Side-chain substitutions in a minibinder against ribosomal protein eL30

The target was the large ribosomal subunit protein eL30 from Thermoprotei.

Target sequence: MSQGVSVDSIIKNIVRGGKITIGFRVSSKLLKMGKLKAVILAEGSPKNIVSDTLYYARLGGVPVIMFKGSSMDLGGLIGKPFPVTVIGIIDPGNVSMDTIKEVAIK

Starting binder sequence: DFFDEFFGGEDLEEFEIDDEGEIREFKRWSRREYPNLEDEVDIPDLKRLAYRRLFRLFRRERQ

A model of the two together, with the target as the first chain:
């Protein structure tokens, strides 16, 4: 993880300036269709959501930003009063794909 | 529609809802404030948590 840029800040910047989807089903659908440039996954999500998201992202060569926290914590980070498990990134806006790949899990 | 199942079930006993008008107002409020909720929170256990959080927020705003 690179110093001076937090995963939380990167997530906030993508959500504010980019084009995204929220939710496991809609994000998983776009992931399978090859329409996502990256995906954000809350580590504390139900196991089936975590394993399915990682599986399809790996198949498609799609970087995964792992948020260290619960789905409620991820919801709070992006200003939602409900749990958020998966965020699909259609367009990262002003955040470069190089930045995303640096913070994505290996 | 998960909303109708949630408010028709035992999950609501903690809220002491005496008034079907309140349920209708909450439904209208939640659809206005969070129109994509059902798509954005699509796992039943998480939907339950979301609606509980939203109902508490709804009541807080009406104080």
């Amino acid at each position: 993880m690179s110093q001076g840029v937090s995963v939380d800040s990167i997530i906030k910047n993508i959500v504010r300036g980019g084009k995204i989807t929220i939710g496991f089903r809609v994000s998983s659908k776009l992931l399978k269709m090859g329409k996502l440039k990256a995906v954000i996954l809350a580590e504390g999500s139900p196991k089936n959501i975590v394993s399915d998201t990682l599986y399809y992202a790996r198949l498609g060569g799609v970087p995964v930003i792992m948020f260290k926290g619960s789905s409620m914590d991820l919801g709070g980070l992006i200003g939602k009063p409900f749990p958020v498990t998966v965020i699909g990134i259609i367009d990262p806006g002003n955040v470069s794909m190089d930045t995303i790949k640096e913070v994505a899990i290996k | 529609d998960f909303f109708d199942e949630f408010f028709g079930g035992e999950d609501l006993e903690e809220f002491e809802i005496d008034d079907e008008g309140e349920i209708r107002e909450f439904k209208r409020w939640s659809r206005r404030e969070y129109p994509n909720l059902e798509d954005e929170v699509d796992i039943p256990d998480l939907k339950r948590l979301a609606y509980r959080r939203l109902f508490r927020l709804f009541r807080r705003e009406r104080q």

All structures and outcomes described here were predicted by a model, and none was verified by experiment.

The first mutant combined Y34H and V41F in the binder's loops. Y34 had rested against the target's P81 and F82, and V41 against F82. The pair was predicted to bind worse than the starting design, which remained the baseline. The mutant could not be placed reliably on the target. Histidine may have covered the nonpolar patch less well, or phenylalanine may have crowded it.

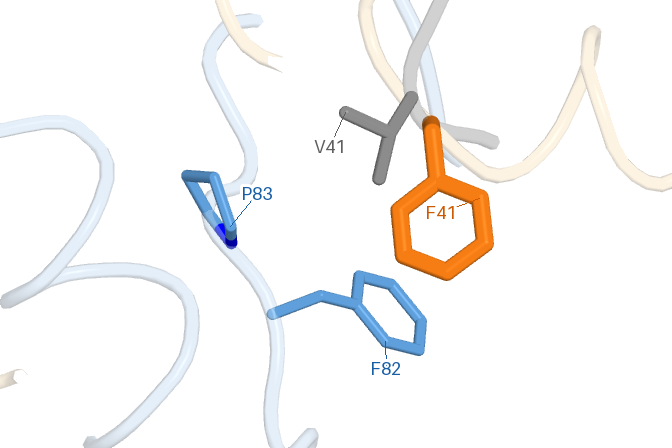
V41F near target F82 and P83, with the old side chain in gray, the new one in orange and the target's residues in blue. Here and below, any dashes link polar atoms that lie close in one sampled model; a bond that most other predictions lack is treated as absent in the text.

E40G removed a loop side chain that lay against target I22 and F82, while A50Y enlarged a helix 4 residue that grazed target F82 and P83. Together they were expected to reduce affinity and were dropped. No dependable bound structure emerged. Glycine could have loosened the loop, and tyrosine may have needed more room than the helix face offered.

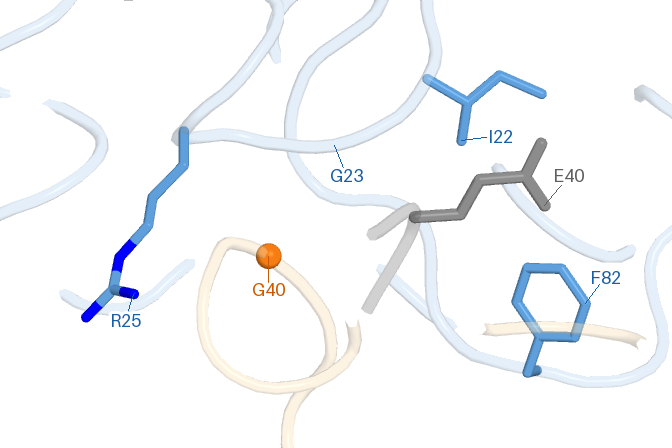
E40G near target I22, G23, R25 and F82, with the mutant overlaid on the baseline's pose.

Another mutant paired V41F, at the contact with target F82, with D39L in helix 3, where the aspartate had only brushed target I22. Predicted binding was worse, so the baseline stood. The mutant's position was uncertain. A second setback with V41F hinted that the ring fitted poorly, although it was never tested alone.

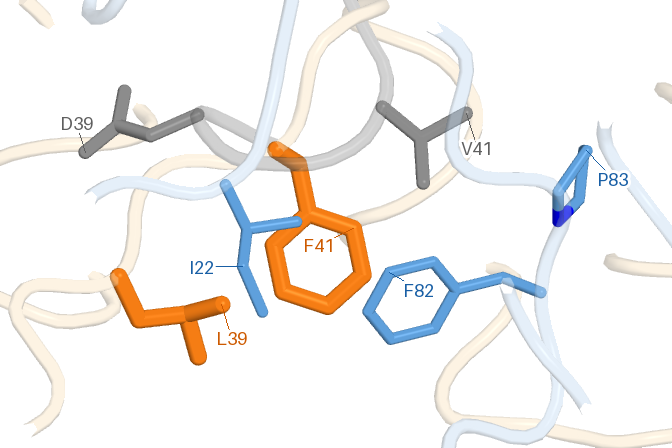
V41F and D39L with target I22, F82 and P83.

V41F was then combined with L54V, which shortened a helix 4 leucine in contact with target P81. This mutant was also predicted to bind worse and was set aside. Its contacts could not be assigned, but valine may have fallen short of the proline ring, adding to any crowding at binder position 41.

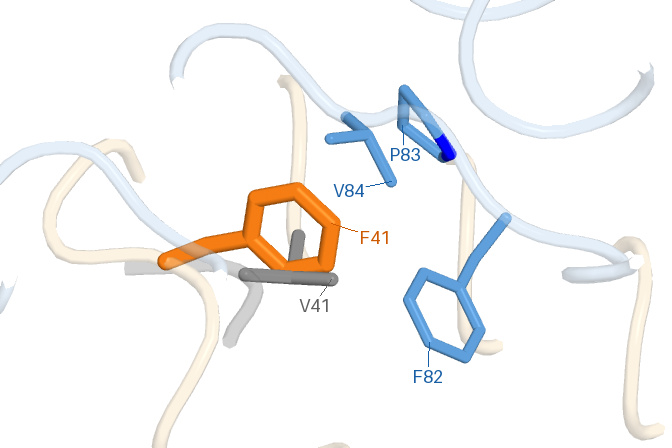
V41F beside target F82, P83 and V84, superimposed on the baseline's pose.

D42E lengthened a loop aspartate that lay against target R25 and hydrogen-bonded to its backbone. It came with L49I in helix 4, where the leucine met target M72. The substitutions were expected to reduce affinity and were not kept. The model offered no trustworthy complex. Both changes preserved chemical character, suggesting that reach or branching mattered at one site or both.

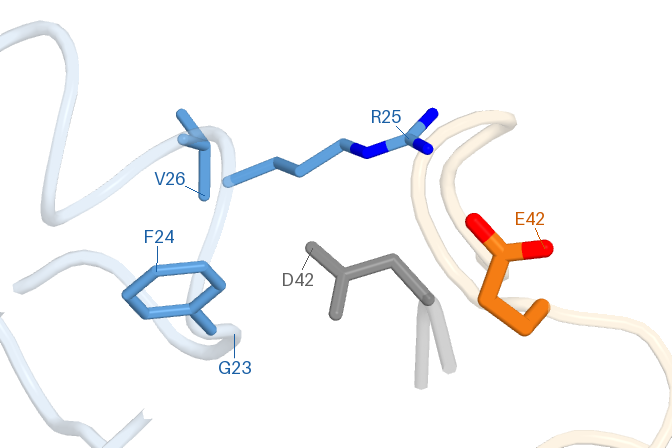
D42E with target G23, F24, R25 and V26, shown in the baseline's pose.

E40V and L54F altered the binder residues touching target I22 and F82, and target P81, respectively. The model predicted worse binding, leaving the baseline unchanged. With no reliable placement, the cause stayed open, but adding hydrophobic character beside nonpolar target residues was apparently not enough.

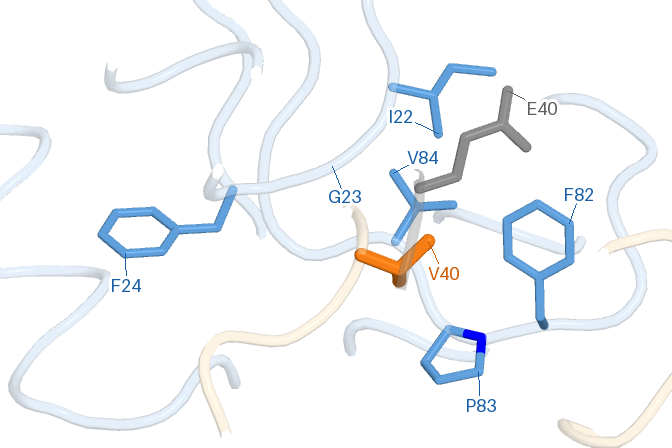
E40V among target I22, G23, F24, F82, P83 and V84.

L49N and L54H put polar groups in place of the helix 4 leucines that contacted target M72 and P81. Reduced affinity was expected, and both leucines stayed. The bound arrangement was unresolved. Polar side chains give up favorable interactions with water when buried, a cost that methionine and proline may have done little to repay.

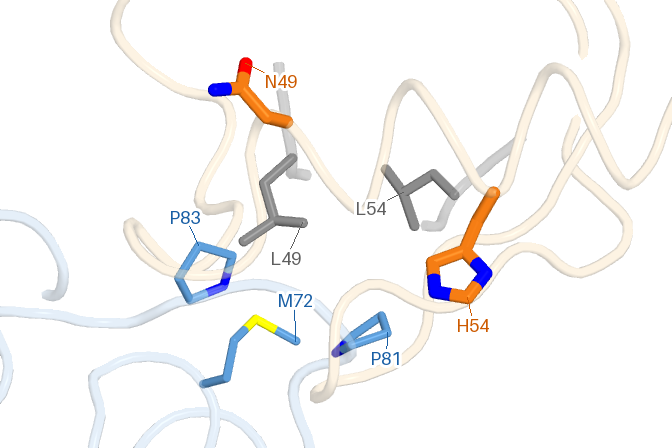
L49N and L54H near target M72, P81 and P83, overlaid on the baseline's pose.

E16G and E40Q neutralized two loop glutamates. E16 had no lasting contact with the target, whereas E40 lay against its I22 and F82. The pair was expected to enhance affinity and became the baseline. Q40 kept the contact with I22 but not with F82. Binder D42 now touched target F24 and hydrogen-bonded to its backbone, binder L46 reached target P46, and binder I43 left target I49. Glutamine preserves the length and polarity of glutamate without its charge, which may have let the loop settle differently, though E16G could also have contributed.

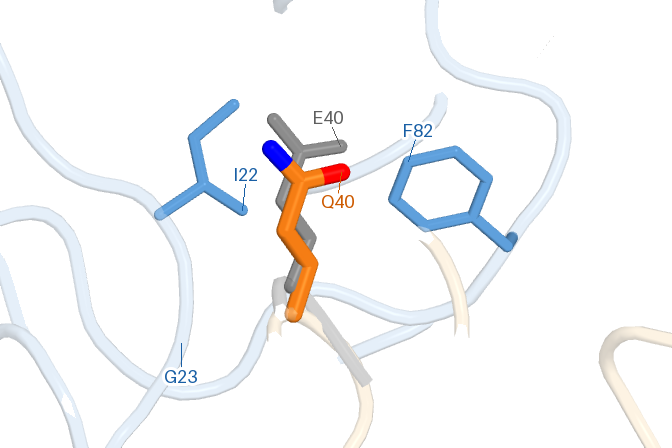
E40Q with target I22, G23 and F82.

E13S, in a loop, and E20P, in helix 2, replaced glutamates that made no persistent contact with the target. This mutant was predicted to bind better and was carried forward. Neither new residue engaged the target, although binder D42 gained a contact with target G23. The contacts did not readily explain the improvement, which may have come indirectly from the binder's charge or shape.

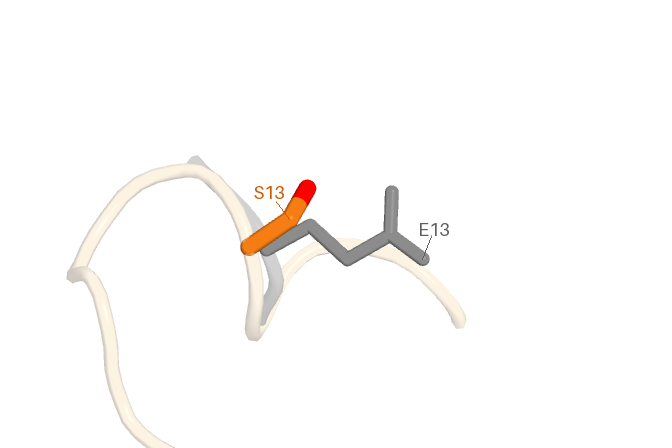
E13S, with no target residue close enough to be drawn.

Y34H was next paired with L37R in helix 3. The tyrosine had covered target P81 and F82, and the leucine had also leaned on F82. Far worse binding was predicted, and the mutant was discarded. No credible complex was obtained. The substitutions probably stripped nonpolar cover from F82, but their separate effects were unknown.

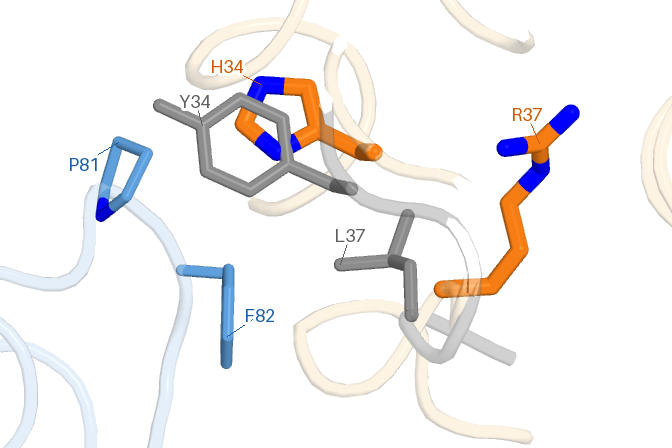
L37R and Y34H beside target P81 and F82, superimposed on the baseline's pose.

E38Y changed a helix 3 residue with no stable target contact, and A50V enlarged the alanine that skimmed target P81, F82 and P83. They were expected to reduce affinity sharply, so the baseline held. The model could not settle on a binding position. As with A50Y, limited space at binder position 50 was a plausible cause, though each mutant carried a second change.

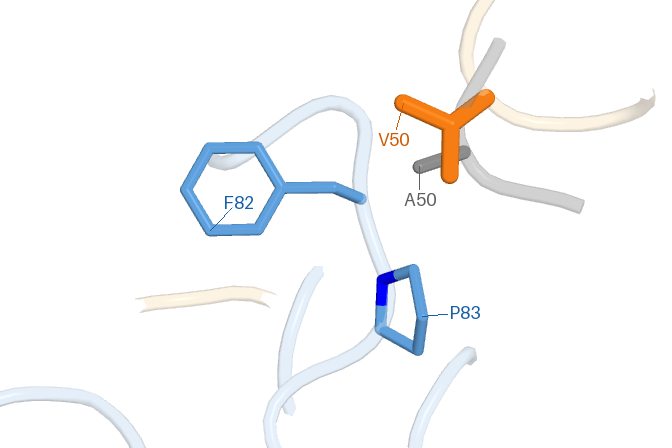
A50V next to target F82 and P83.

R53N and F55L both lay in helix 4, where R53 rested on target M72 and F55 had no consistent target partner. The mutant was predicted to bind better and took over as the baseline. N53 traded the methionine contact for a hydrogen bond to the backbone of target P81, while L55 stayed out of the interface. The short amide may have suited the distance to that backbone, although an indirect effect of F55L could not be excluded.

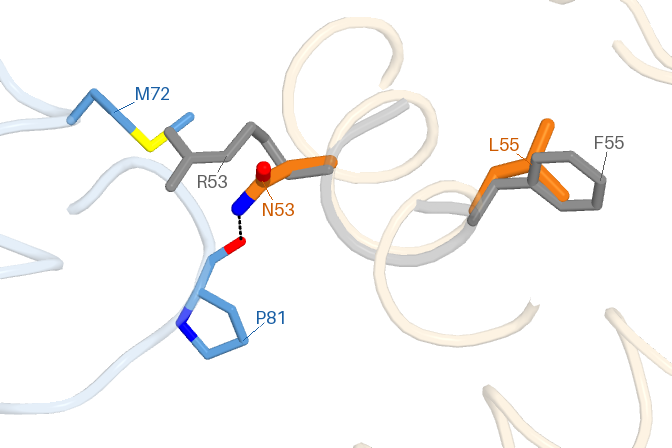
R53N and F55L with target M72 and P81.

D42F and L46M came next. In the binder's loop, D42 touched target G23 and F24 and hydrogen-bonded to T85 and to the backbone of F24 and R25. In helix 4, L46 lay against target P46 and P83. The substitutions were expected to enhance affinity, and both entered the baseline. F42 settled against target F82 and P83, while M46 retained both proline contacts. The backbone of binder E38 now hydrogen-bonded to target R25, and that of binder D39 to the backbone of target F24 and R25. Binder Q40, V41 and L49 lost their packing against target I22, F82 and M72, respectively. The loop seemed to have shifted, passing the polar role to the preceding backbone and bringing a ring onto the nonpolar patch.

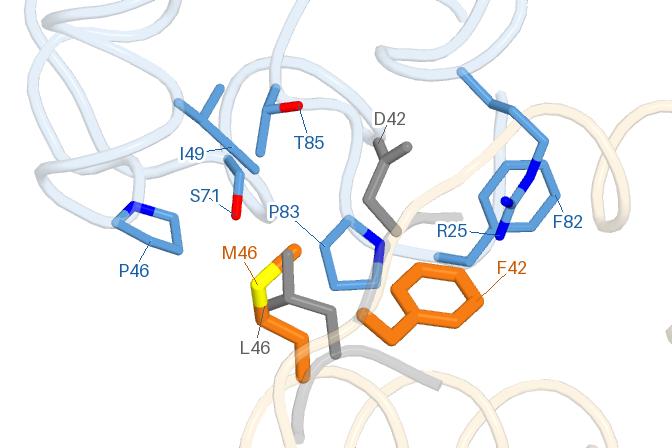
D42F and L46M among target R25, P46, I49, S71, F82, P83 and T85.

N36S and I43A shortened two binder side chains. N36, in helix 3, had made glancing contact with target I22, K80 and F82, and the loop residue I43 had sat against target P46. The mutant was predicted to bind much worse and was not adopted. S36 contacted target I22, but A43 no longer held on to the target. Lost nonpolar contact with P46 was a likely cause, though the serine may have shared responsibility.

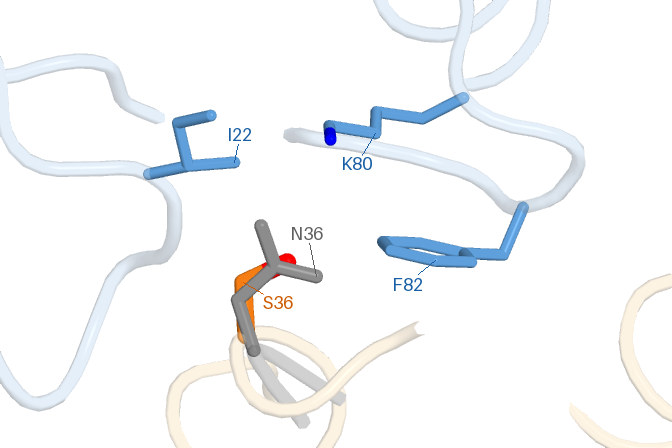
N36S near target I22, K80 and F82.

Q40N was combined with the reversion M46L. Binder Q40 hydrogen-bonded to the backbone of target I22, bonded through its own backbone to R25, and touched F82, while binder M46 spanned target P46 and P83. A large reduction in affinity was expected, and the baseline was retained. The new contacts could not be modelled reliably. Asparagine may have been too short to reach I22, or the rearranged interface may have needed methionine's flexibility where leucine had once served.

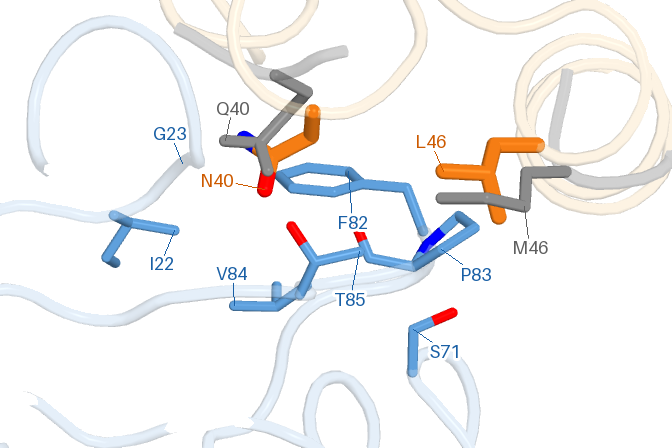
Q40N and M46L with target I22, G23, S71, F82, P83, V84 and T85.

F42R replaced the ring lying on target F82 and P83, and L49P changed a helix 4 residue that by then only grazed target M72. Predicted binding was far worse, and neither was kept. No convincing bound arrangement was found. Arginine would have brought charge to a nonpolar patch, and proline could have disrupted the helix.

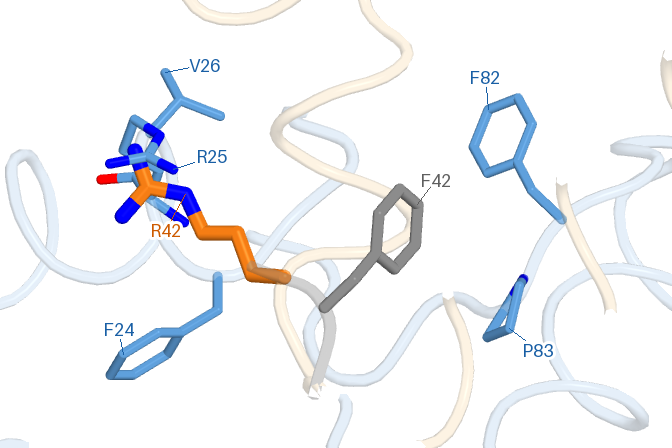
F42R with target F24, R25, V26, F82 and P83, shown in the baseline's pose.

N36D added a charge at the fringe of target I22, K80 and F82, while F42D restored aspartate in place of the ring on target F82 and P83. The pair was expected to reduce affinity greatly and was rejected. D36 made no lasting contact, and D42 again touched target F24 and R25 and hydrogen-bonded to their backbone. Binder Q40 and V41 regained their packing on target I22 and F82, and binder M46 met target T85, but the backbone hydrogen bonds from binder E38 and D39 disappeared. This return toward the earlier arrangement suggested that position 42 governed how the loop sat, although N36D may have added to the loss.

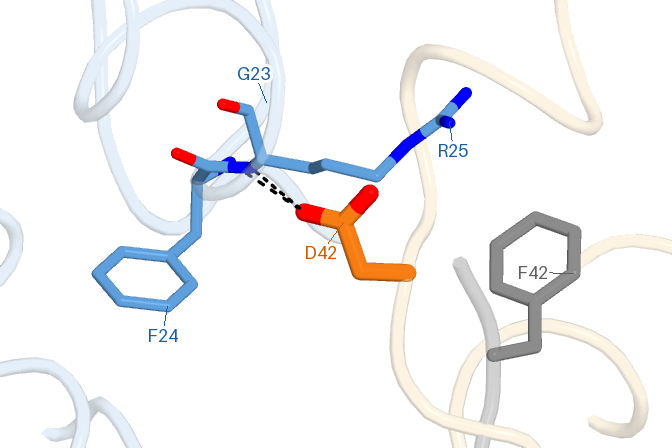
F42D near target G23, F24 and R25, with the baseline binder overlaid on the mutant's pose.

The best design overall carried E13S, E16G, E20P, E40Q, D42F, L46M, R53N and F55L. It was predicted to bind far better than the starting design, and its interface was modelled with confidence.

Final binder sequence: DFFDEFFGGEDLSEFGIDDPGEIREFKRWSRREYPNLEDQVFIPDMKRLAYRNLLRLFRRERQ

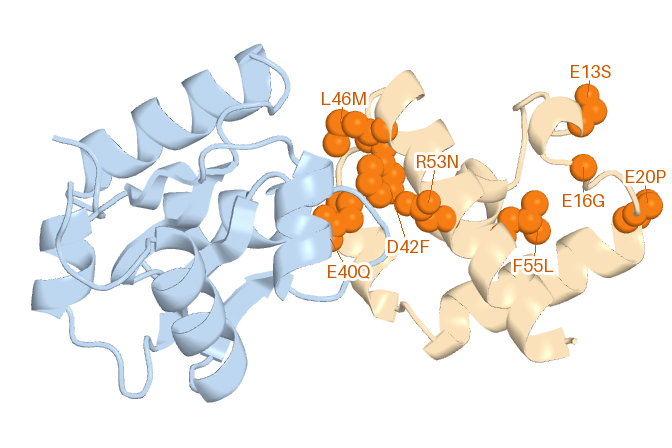
The final complex, with the target in pale blue, the binder in pale orange and the side chains that differ from the start as orange spheres.

The predictions favored a binder that covered the target's P81, F82 and P83 with aromatic and aliphatic side chains, supplied here by Y34, L37, F42, A50 and L57. Binder I43 and the flexible M46 extended that cover to target P46. The favored polar contacts relied largely on backbone groups. The neutral amides of binder Q40 and N53 reached the backbone of target I22 and P81, and the main chain of binder residues 38 to 40 engaged target F24 and R25, with binder V41 packed alongside.

The predictions disfavored mutants with more bulk at binder positions 41 or 50, shorter side chains at 40 or 43, more polar residues at 34 or 37, proline at 49, or a charge in place of F42. Because every substitution was tested with a partner, these preferences remained inferences. Taken together, they pointed to closely fitted nonpolar side chains around target F82 and the nearby prolines, bordered by uncharged groups able to reach the target's backbone.